# Swapping residues in a nanobody against an acylamino-acid-releasing enzyme-like domain

The target is the acylamino-acid-releasing enzyme-like N-terminal domain-containing protein from Saccharolobus solfataricus.

Target sequence: MEYSELIKLLEETVRIPFYAILGKLKNNLIYLATSEGEISIYALIGGKNVKLTKSPIAISTRPKSSLDFIPFARDVEKGKEIHAIHIANLKGEEFQIESPRVRISSLTYDDKRIVFTGSSQNETSLYVIENGKLSKLTTIPPFSFVFHQIISLERYCVSSFKRELI

Starting nanobody and first reference, numbered sequentially: QVQLQESGGGLVQAGGSLRLSCAASGSDISSYSAGWYRQAPGKQRELVAAIFSGGLIAYANSVKGRFTISRDNAANTVYLQMNSLKPEDTAVYYCNVTKISDDGELEDYWGQGTQVTVSS

This is the structural model for those sequences.
Amino acid sequence: MEYSELIKLLEETVRIPFYAILGKLKNNLIYLATSEGEISIYALIGGKNVKLTKSPIAISTRPKSSLDFIPFARDVEKGKEIHAIHIANLKGEEFQIESPRVRISSLTYDDKRIVFTGSSQNETSLYVIENGKLSKLTTIPPFSFVFHQIISLERYCVSSFKRELI
Amino acid sequence: QVQLQESGGGLVQAGGSLRLSCAASGSDISSYSAGWYRQAPGKQRELVAAIFSGGLIAYANSVKGRFTISRDNAANTVYLQMNSLKPEDTAVYYCNVTKISDDGELEDYWGQGTQVTVSS
Repeated sequence: MEYSELIKLLEETVRIPFYAILGKLKNNLIYLATSEGEISIYALIGGKNVKLTKSPIAISTRPKSSLDFIPFARDVEKGKEIHAIHIANLKGEEFQIESPRVRISSLTYDDKRIVFTGSSQNETSLYVIENGKLSKLTTIPPFSFVFHQIISLERYCVSSFKRELI
Repeated sequence: QVQLQESGGGLVQAGGSLRLSCAASGSDISSYSAGWYRQAPGKQRELVAAIFSGGLIAYANSVKGRFTISRDNAANTVYLQMNSLKPEDTAVYYCNVTKISDDGELEDYWGQGTQVTVSS
């Protein structure tokens, strides 16, 4: 089912306000919407709106259309902008998979790993979760972020005022 | 149609190890997301470990560093290696495989479960 058909189906079936279409997982449209004033990730599956995450989320990413899961970040402590990484599946289940205790500014993923930018008091770093393990790849300049659309099989794109990883 | 059979459960002393196996028959499961869930008496079923389609691996925080999920696609089998077992790990462990078709149809198969009991 093409995006235009999925968007039309969403417009016909959504009973709550939605903020943004993120993309799709397989042929299931993935979007941000509110529930009781808090933002969550939703999917349109078999003509039904399925809430994929508890509310609220802090940081979303663009889903990869060939996959059936999406990572996201949520505040660990309200108002402190210290985040944990979660994964949601198309069954509407979510799992916290890492709590790196950093301020996450961007994340992206592929079929094997999640890559994100995280800041502590005195540094910003690029992190990877691969094979169930969290690793720090390198320290990176402040204001760096990871592009969703540029991740390839073997490389990550980091955009910053001074680019050193591409 | 997929049928799943767990094995490898049993009674073990705290600090010990077990390896659970989940053999699939009926269809090849290499393209499915696979997971191990557990349910202790009086509690809700919880995810323990998953291999998502393509190979991304996730663990519940309570088992990280102690449990390892893997799969052998040639044997059509999913494994859970459980090390440093604690009494709190006592539960029935269920294997699950899941695939969402391009139409949004859920293929979701469960095993019957295998009991793991960890004595102190």

All structures and outcomes here are computed, and none is measured in a lab.

## Design 1: S33N/A58W

The binder's S33, in CDR1, hydrogen-bonds to target D68, while its A58, in CDR2, rests against target I97. What happens when both grow?

Prediction: This design binds much more weakly, and the model cannot place it reliably. Crowding by tryptophan is plausible, but either swap could be responsible.

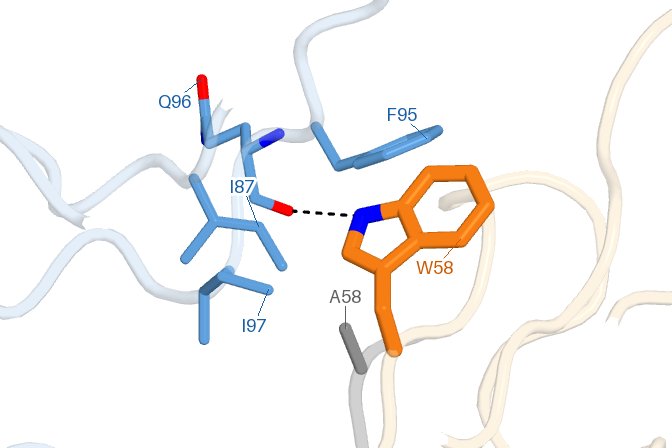
A58W near target I87, F95, Q96 and I97, with the old side chain gray, the new one orange and target residues blue. These views use one predicted model apiece and draw its polar contacts as dashes; only those that persist from model to model count as bonds in the text.

## Design 2: A58L

How does leucine alone compare with alanine against target I97?

Prediction: Binding is weaker. L58 reaches target F95 as well as I97, but the binder's F52 loses target F95, its L56 loses I114, and its K64 loses a hydrogen bond to the I97 backbone. The extra bulk probably displaces neighboring contacts.

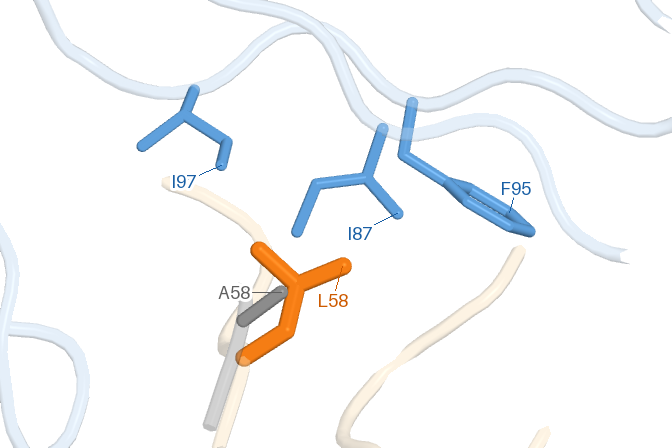
A58L beside target I87, F95 and I97.

## Design 3: S33T/T98S

Binder S33 bonds to target D68, and T98, in CDR3, grazes target D68 and K91. What if serine and threonine trade places?

Prediction: The pair binds about as tightly as the reference. T33 only brushes D68, S98 settles against K91, and binder Y37 loses its hydrogen bond to that lysine. These small changes may offset one another.

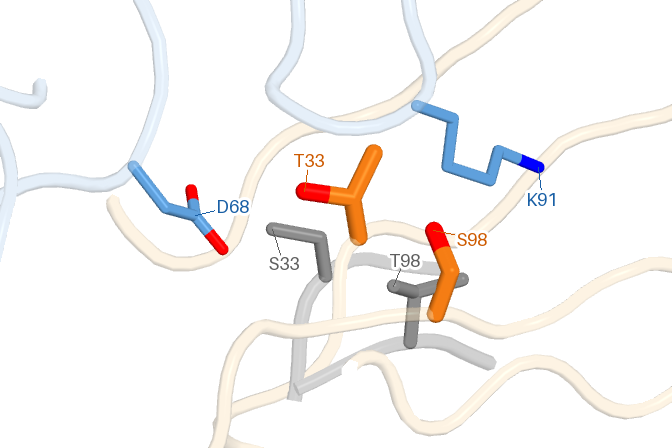
T98S and S33T with target D68 and K91.

## Design 4: S53V/A58L

In CDR2, S53 hydrogen-bonds to target D68 and A58 contacts target I97. How do two greasier side chains fare?

Prediction: They give weaker binding. Valine has no hydroxyl to offer D68, and L58 again meets target F95 and I97 while nearby contacts lapse. A58L is unfavorable alone, so it may account for the drop.

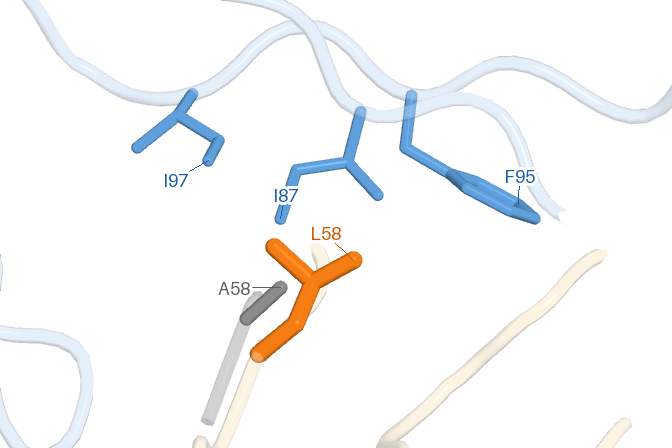
A58L with target I87, F95 and I97.

## Design 5: S53N

What does asparagine do in place of the binder serine that bonds to target D68?

Prediction: Binding is essentially unchanged. N53 skims target S66 through F69 and D111 without keeping the hydrogen bond, which suggests that this bond is dispensable here.

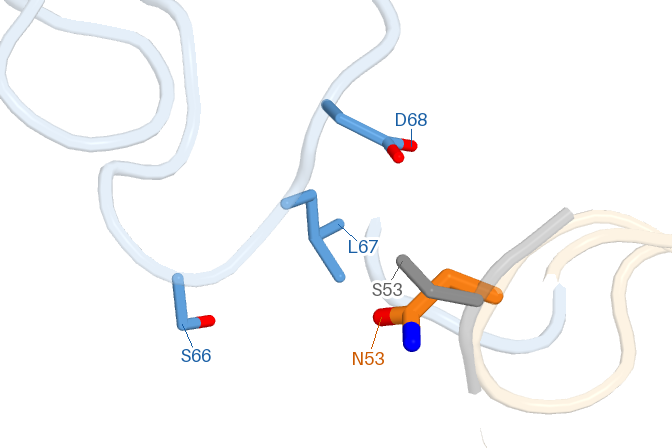
S53N next to target S66, L67 and D68.

## Design 6: G54D

G54, in CDR2, lightly touches target D111 and K112. What does an acidic side chain do here?

Prediction: The nanobody binds far more weakly, with no dependable docked structure. Aspartate might repel D111, or the loop may need a backbone shape that glycine adopts most easily.

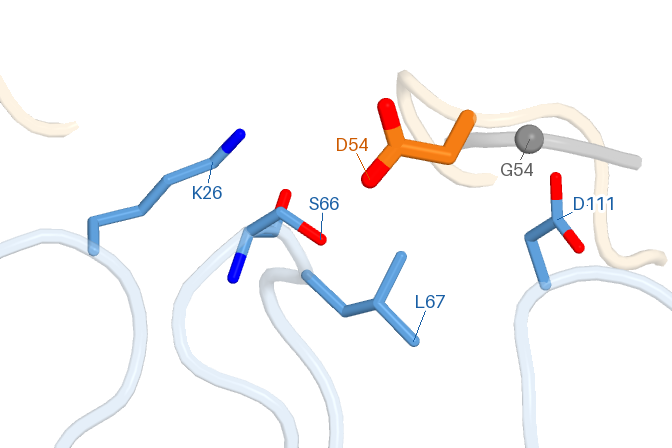
G54D near target K26, S66, L67 and D111.

## Design 7: S33A/L106V

Binder S33 bonds to target D68, and L106, in CDR3, lies against target K91. What follows from trimming both?

Prediction: This design binds more tightly and becomes the reference. Neither new residue keeps a steady target contact. Target K91 now hydrogen-bonds to binder T98 instead of Y37 and N96, and binder I57 gains a backbone bond with target G132. Smaller side chains may let the loops settle differently, though neither swap can be credited alone.

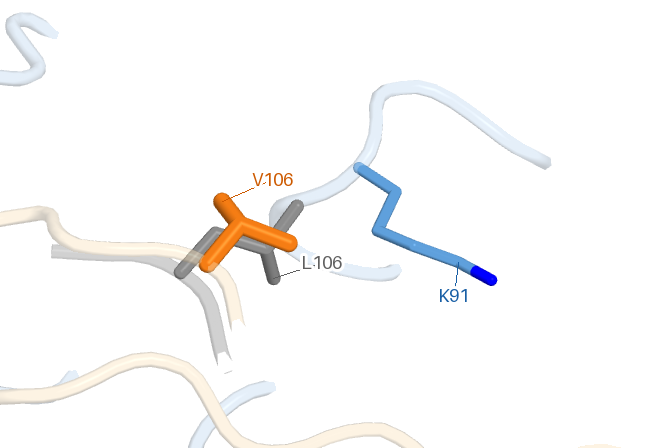
L106V and target K91.

## Design 8: A33L/L56N

Binder A33 has no lasting target contact. L56, in CDR2, nestles against target F69, K112, R113 and I114 and shares a backbone hydrogen bond with D111. What if the first grows and the second turns polar?

Prediction: Binding is much weaker. L33 reaches target N89 and K91, but N56 retains only F69 and a bond to the D111 backbone. Lost hydrophobic packing is a likely cause, although L33 may contribute.

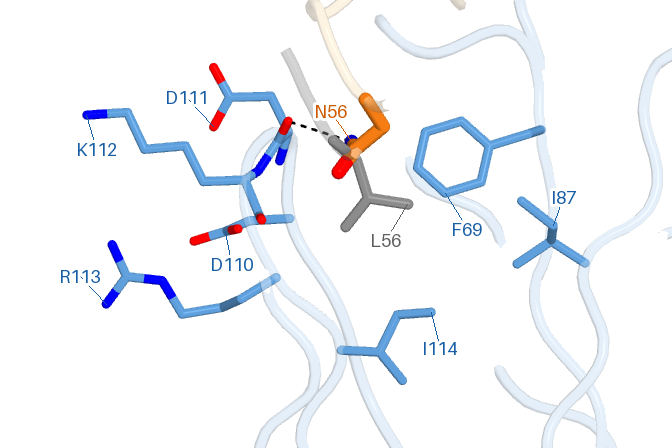
L56N among target F69, I87 and D110 through I114.

## Design 9: S101R

S101, in CDR3, just reaches target K26. How does a positive charge fare here?

Prediction: Arginine binds more weakly than serine. R101 finds no stable partner, and binder I57 loses its backbone bond with target G132. Repulsion from K26 is possible, but the contacts leave the cause unclear.

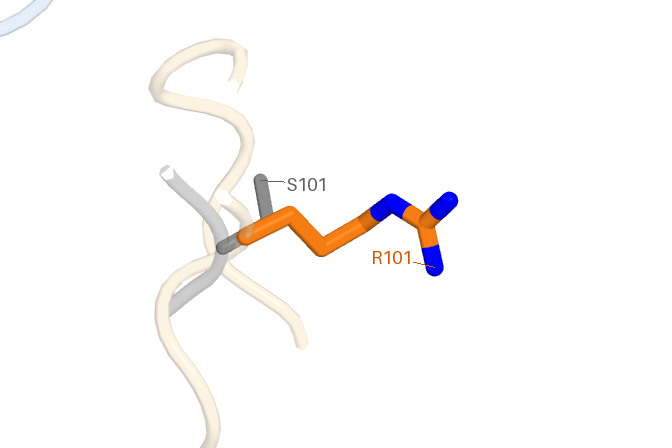
S101R, with no target residue close enough to draw.

## Design 10: S101D

And what about a negative charge in place of that serine near target K26?

Prediction: There is little change in binding. D101 grazes K26 without forming a salt bridge, so it may be too peripheral for the attraction to count. The reference keeps serine.

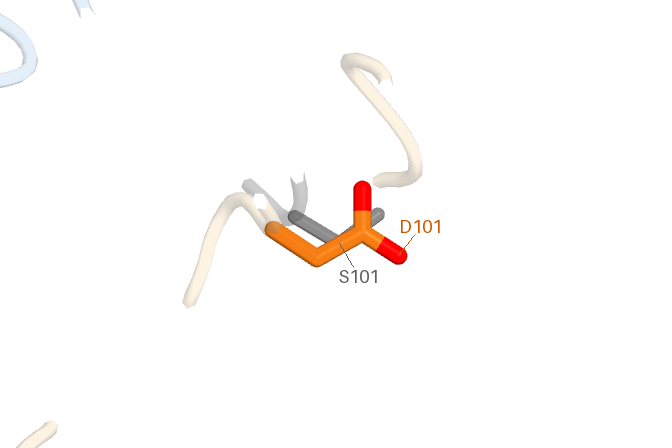
S101D, with no target residue within drawing range.

## Design 11: D102P

D102, in CDR3, makes glancing contact with target K26 and N27. What does rigid proline do to this loop?

Prediction: The design binds more weakly. P102 makes a backbone hydrogen bond to N27, but binder I57 loses its contacts with target N131 and G132. A stiffer loop, or the missing charge near K26, may shift how the nanobody sits.

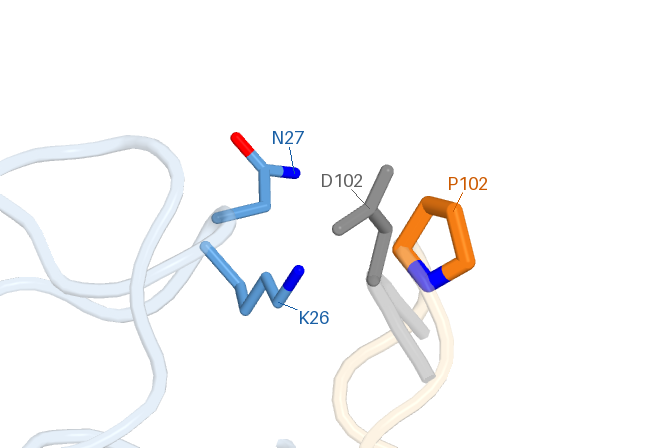
D102P beside target K26 and N27.

## Design 12: S53N/D108Y

Binder S53 bonds to target D68, and D108, in CDR3, forms a salt bridge with target K91. What happens when both are replaced?

Prediction: Binding is far weaker, and the model settles on no trustworthy arrangement. S53N alone is neutral in the starting nanobody, so suspicion falls on D108Y, which removes the charge paired with K91.

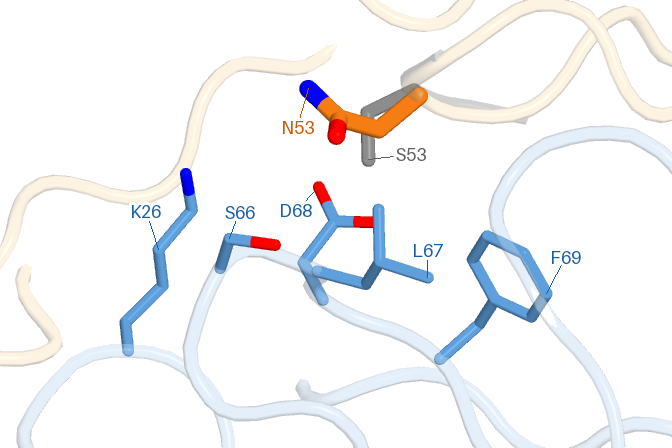
S53N near target K26 and S66 through F69.

## Design 13: F52Q

F52, in CDR2, presses against target F69, I87 and F95. How does glutamine compare with the ring?

Prediction: Glutamine gives weaker binding. Q52 keeps only F69, and neighboring S53 loses its bond to target D68. A polar amide is probably a poor cover for this hydrophobic patch.

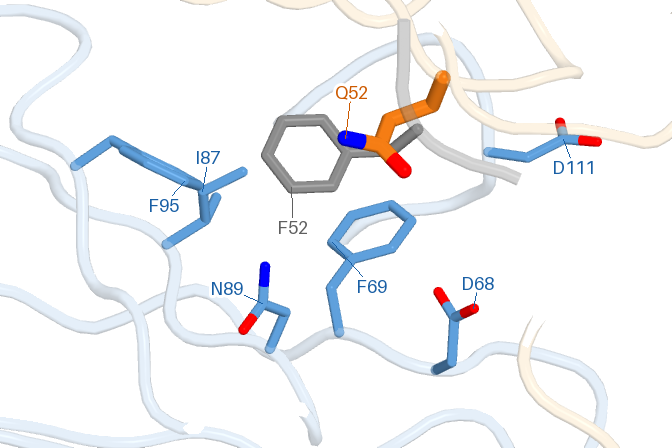
F52Q with target D68, F69, I87, N89, F95 and D111.

## Design 14: L56F

Binder L56 contacts target F69 and K112 through I114, with a backbone bond to D111. What does an aromatic ring do here?

Prediction: The nanobody binds more tightly, making this the new reference. F56 keeps those contacts and also leans on D111. Binder F52 and S53 gain contacts with target D68, although F52 loses target F95 and binder I57 loses N131 and G132. The broader ring probably fills this site better than leucine.

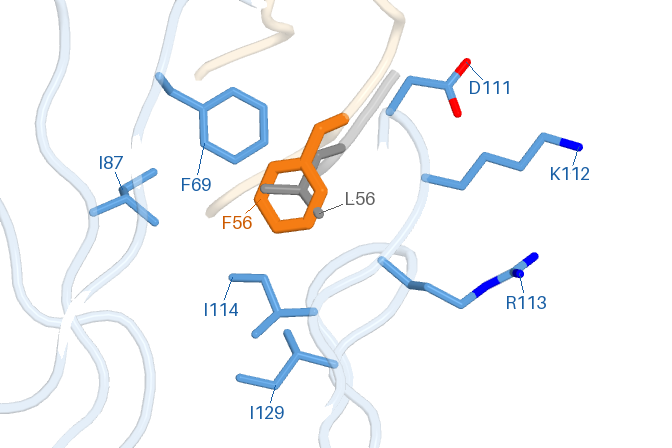
L56F among target F69, I87, D111 through I114 and I129.

## Design 15: Y59N

Y59, in CDR2, lies against target G132. What follows from a smaller, polar side chain?

Prediction: Binding is tighter, and the swap is kept. N59 itself only brushes target F95, Q96, I97 and G132. However, binder N61 gains packing and a backbone hydrogen bond with target Q96, and binder F52 recovers F95, while the framework's K64 releases target I97 and E98. Removing the ring may let this stretch approach the target's strand.

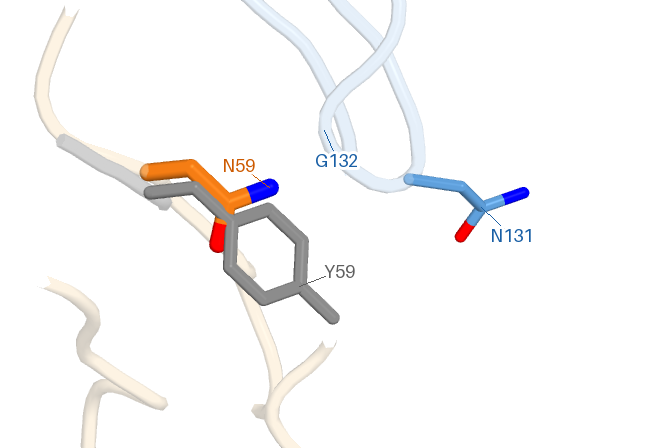
Y59N near target N131 and G132.

## What this target wants from a binder

The best design carries S33A/L56F/Y59N/L106V. It has a confidently modelled interface and is predicted to bind much more tightly than the starting nanobody.

Final sequence: QVQLQESGGGLVQAGGSLRLSCAASGSDISSYAAGWYRQAPGKQRELVAAIFSGGFIANANSVKGRFTISRDNAANTVYLQMNSLKPEDTAVYYCNVTKISDDGEVEDYWGQGTQVTVSS

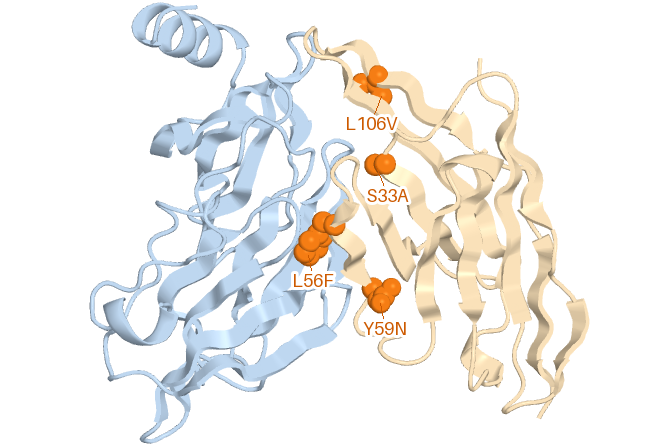
The final complex, with the target pale blue, the binder pale orange and side chains that differ from the start as orange spheres.

The predictions favor aromatic side chains at binder positions 52 and 56, which together cover target F69, I87, F95 and I114. Binder L47 and I100 add hydrophobic contacts with target F95 and L90. Alanine at 58 and asparagine at 59 are preferred, perhaps because they leave room for binder N61 to pair with the backbone of target Q96.

Target K91 is the polar hub, forming a salt bridge with binder D108 and hydrogen bonds with Y37, N96 and T98. An acid at 108 therefore looks worth keeping. Binder A33 and V106 are favored as a pair, while asparagine at 53 or aspartate at 101 makes little difference alone.

The predictions argue against glutamine at binder position 52, aspartate in place of G54, extra bulk at 58, arginine at 101 and proline at 102. Asparagine at 56 and tyrosine at 108 also look risky, though each appears only alongside another swap.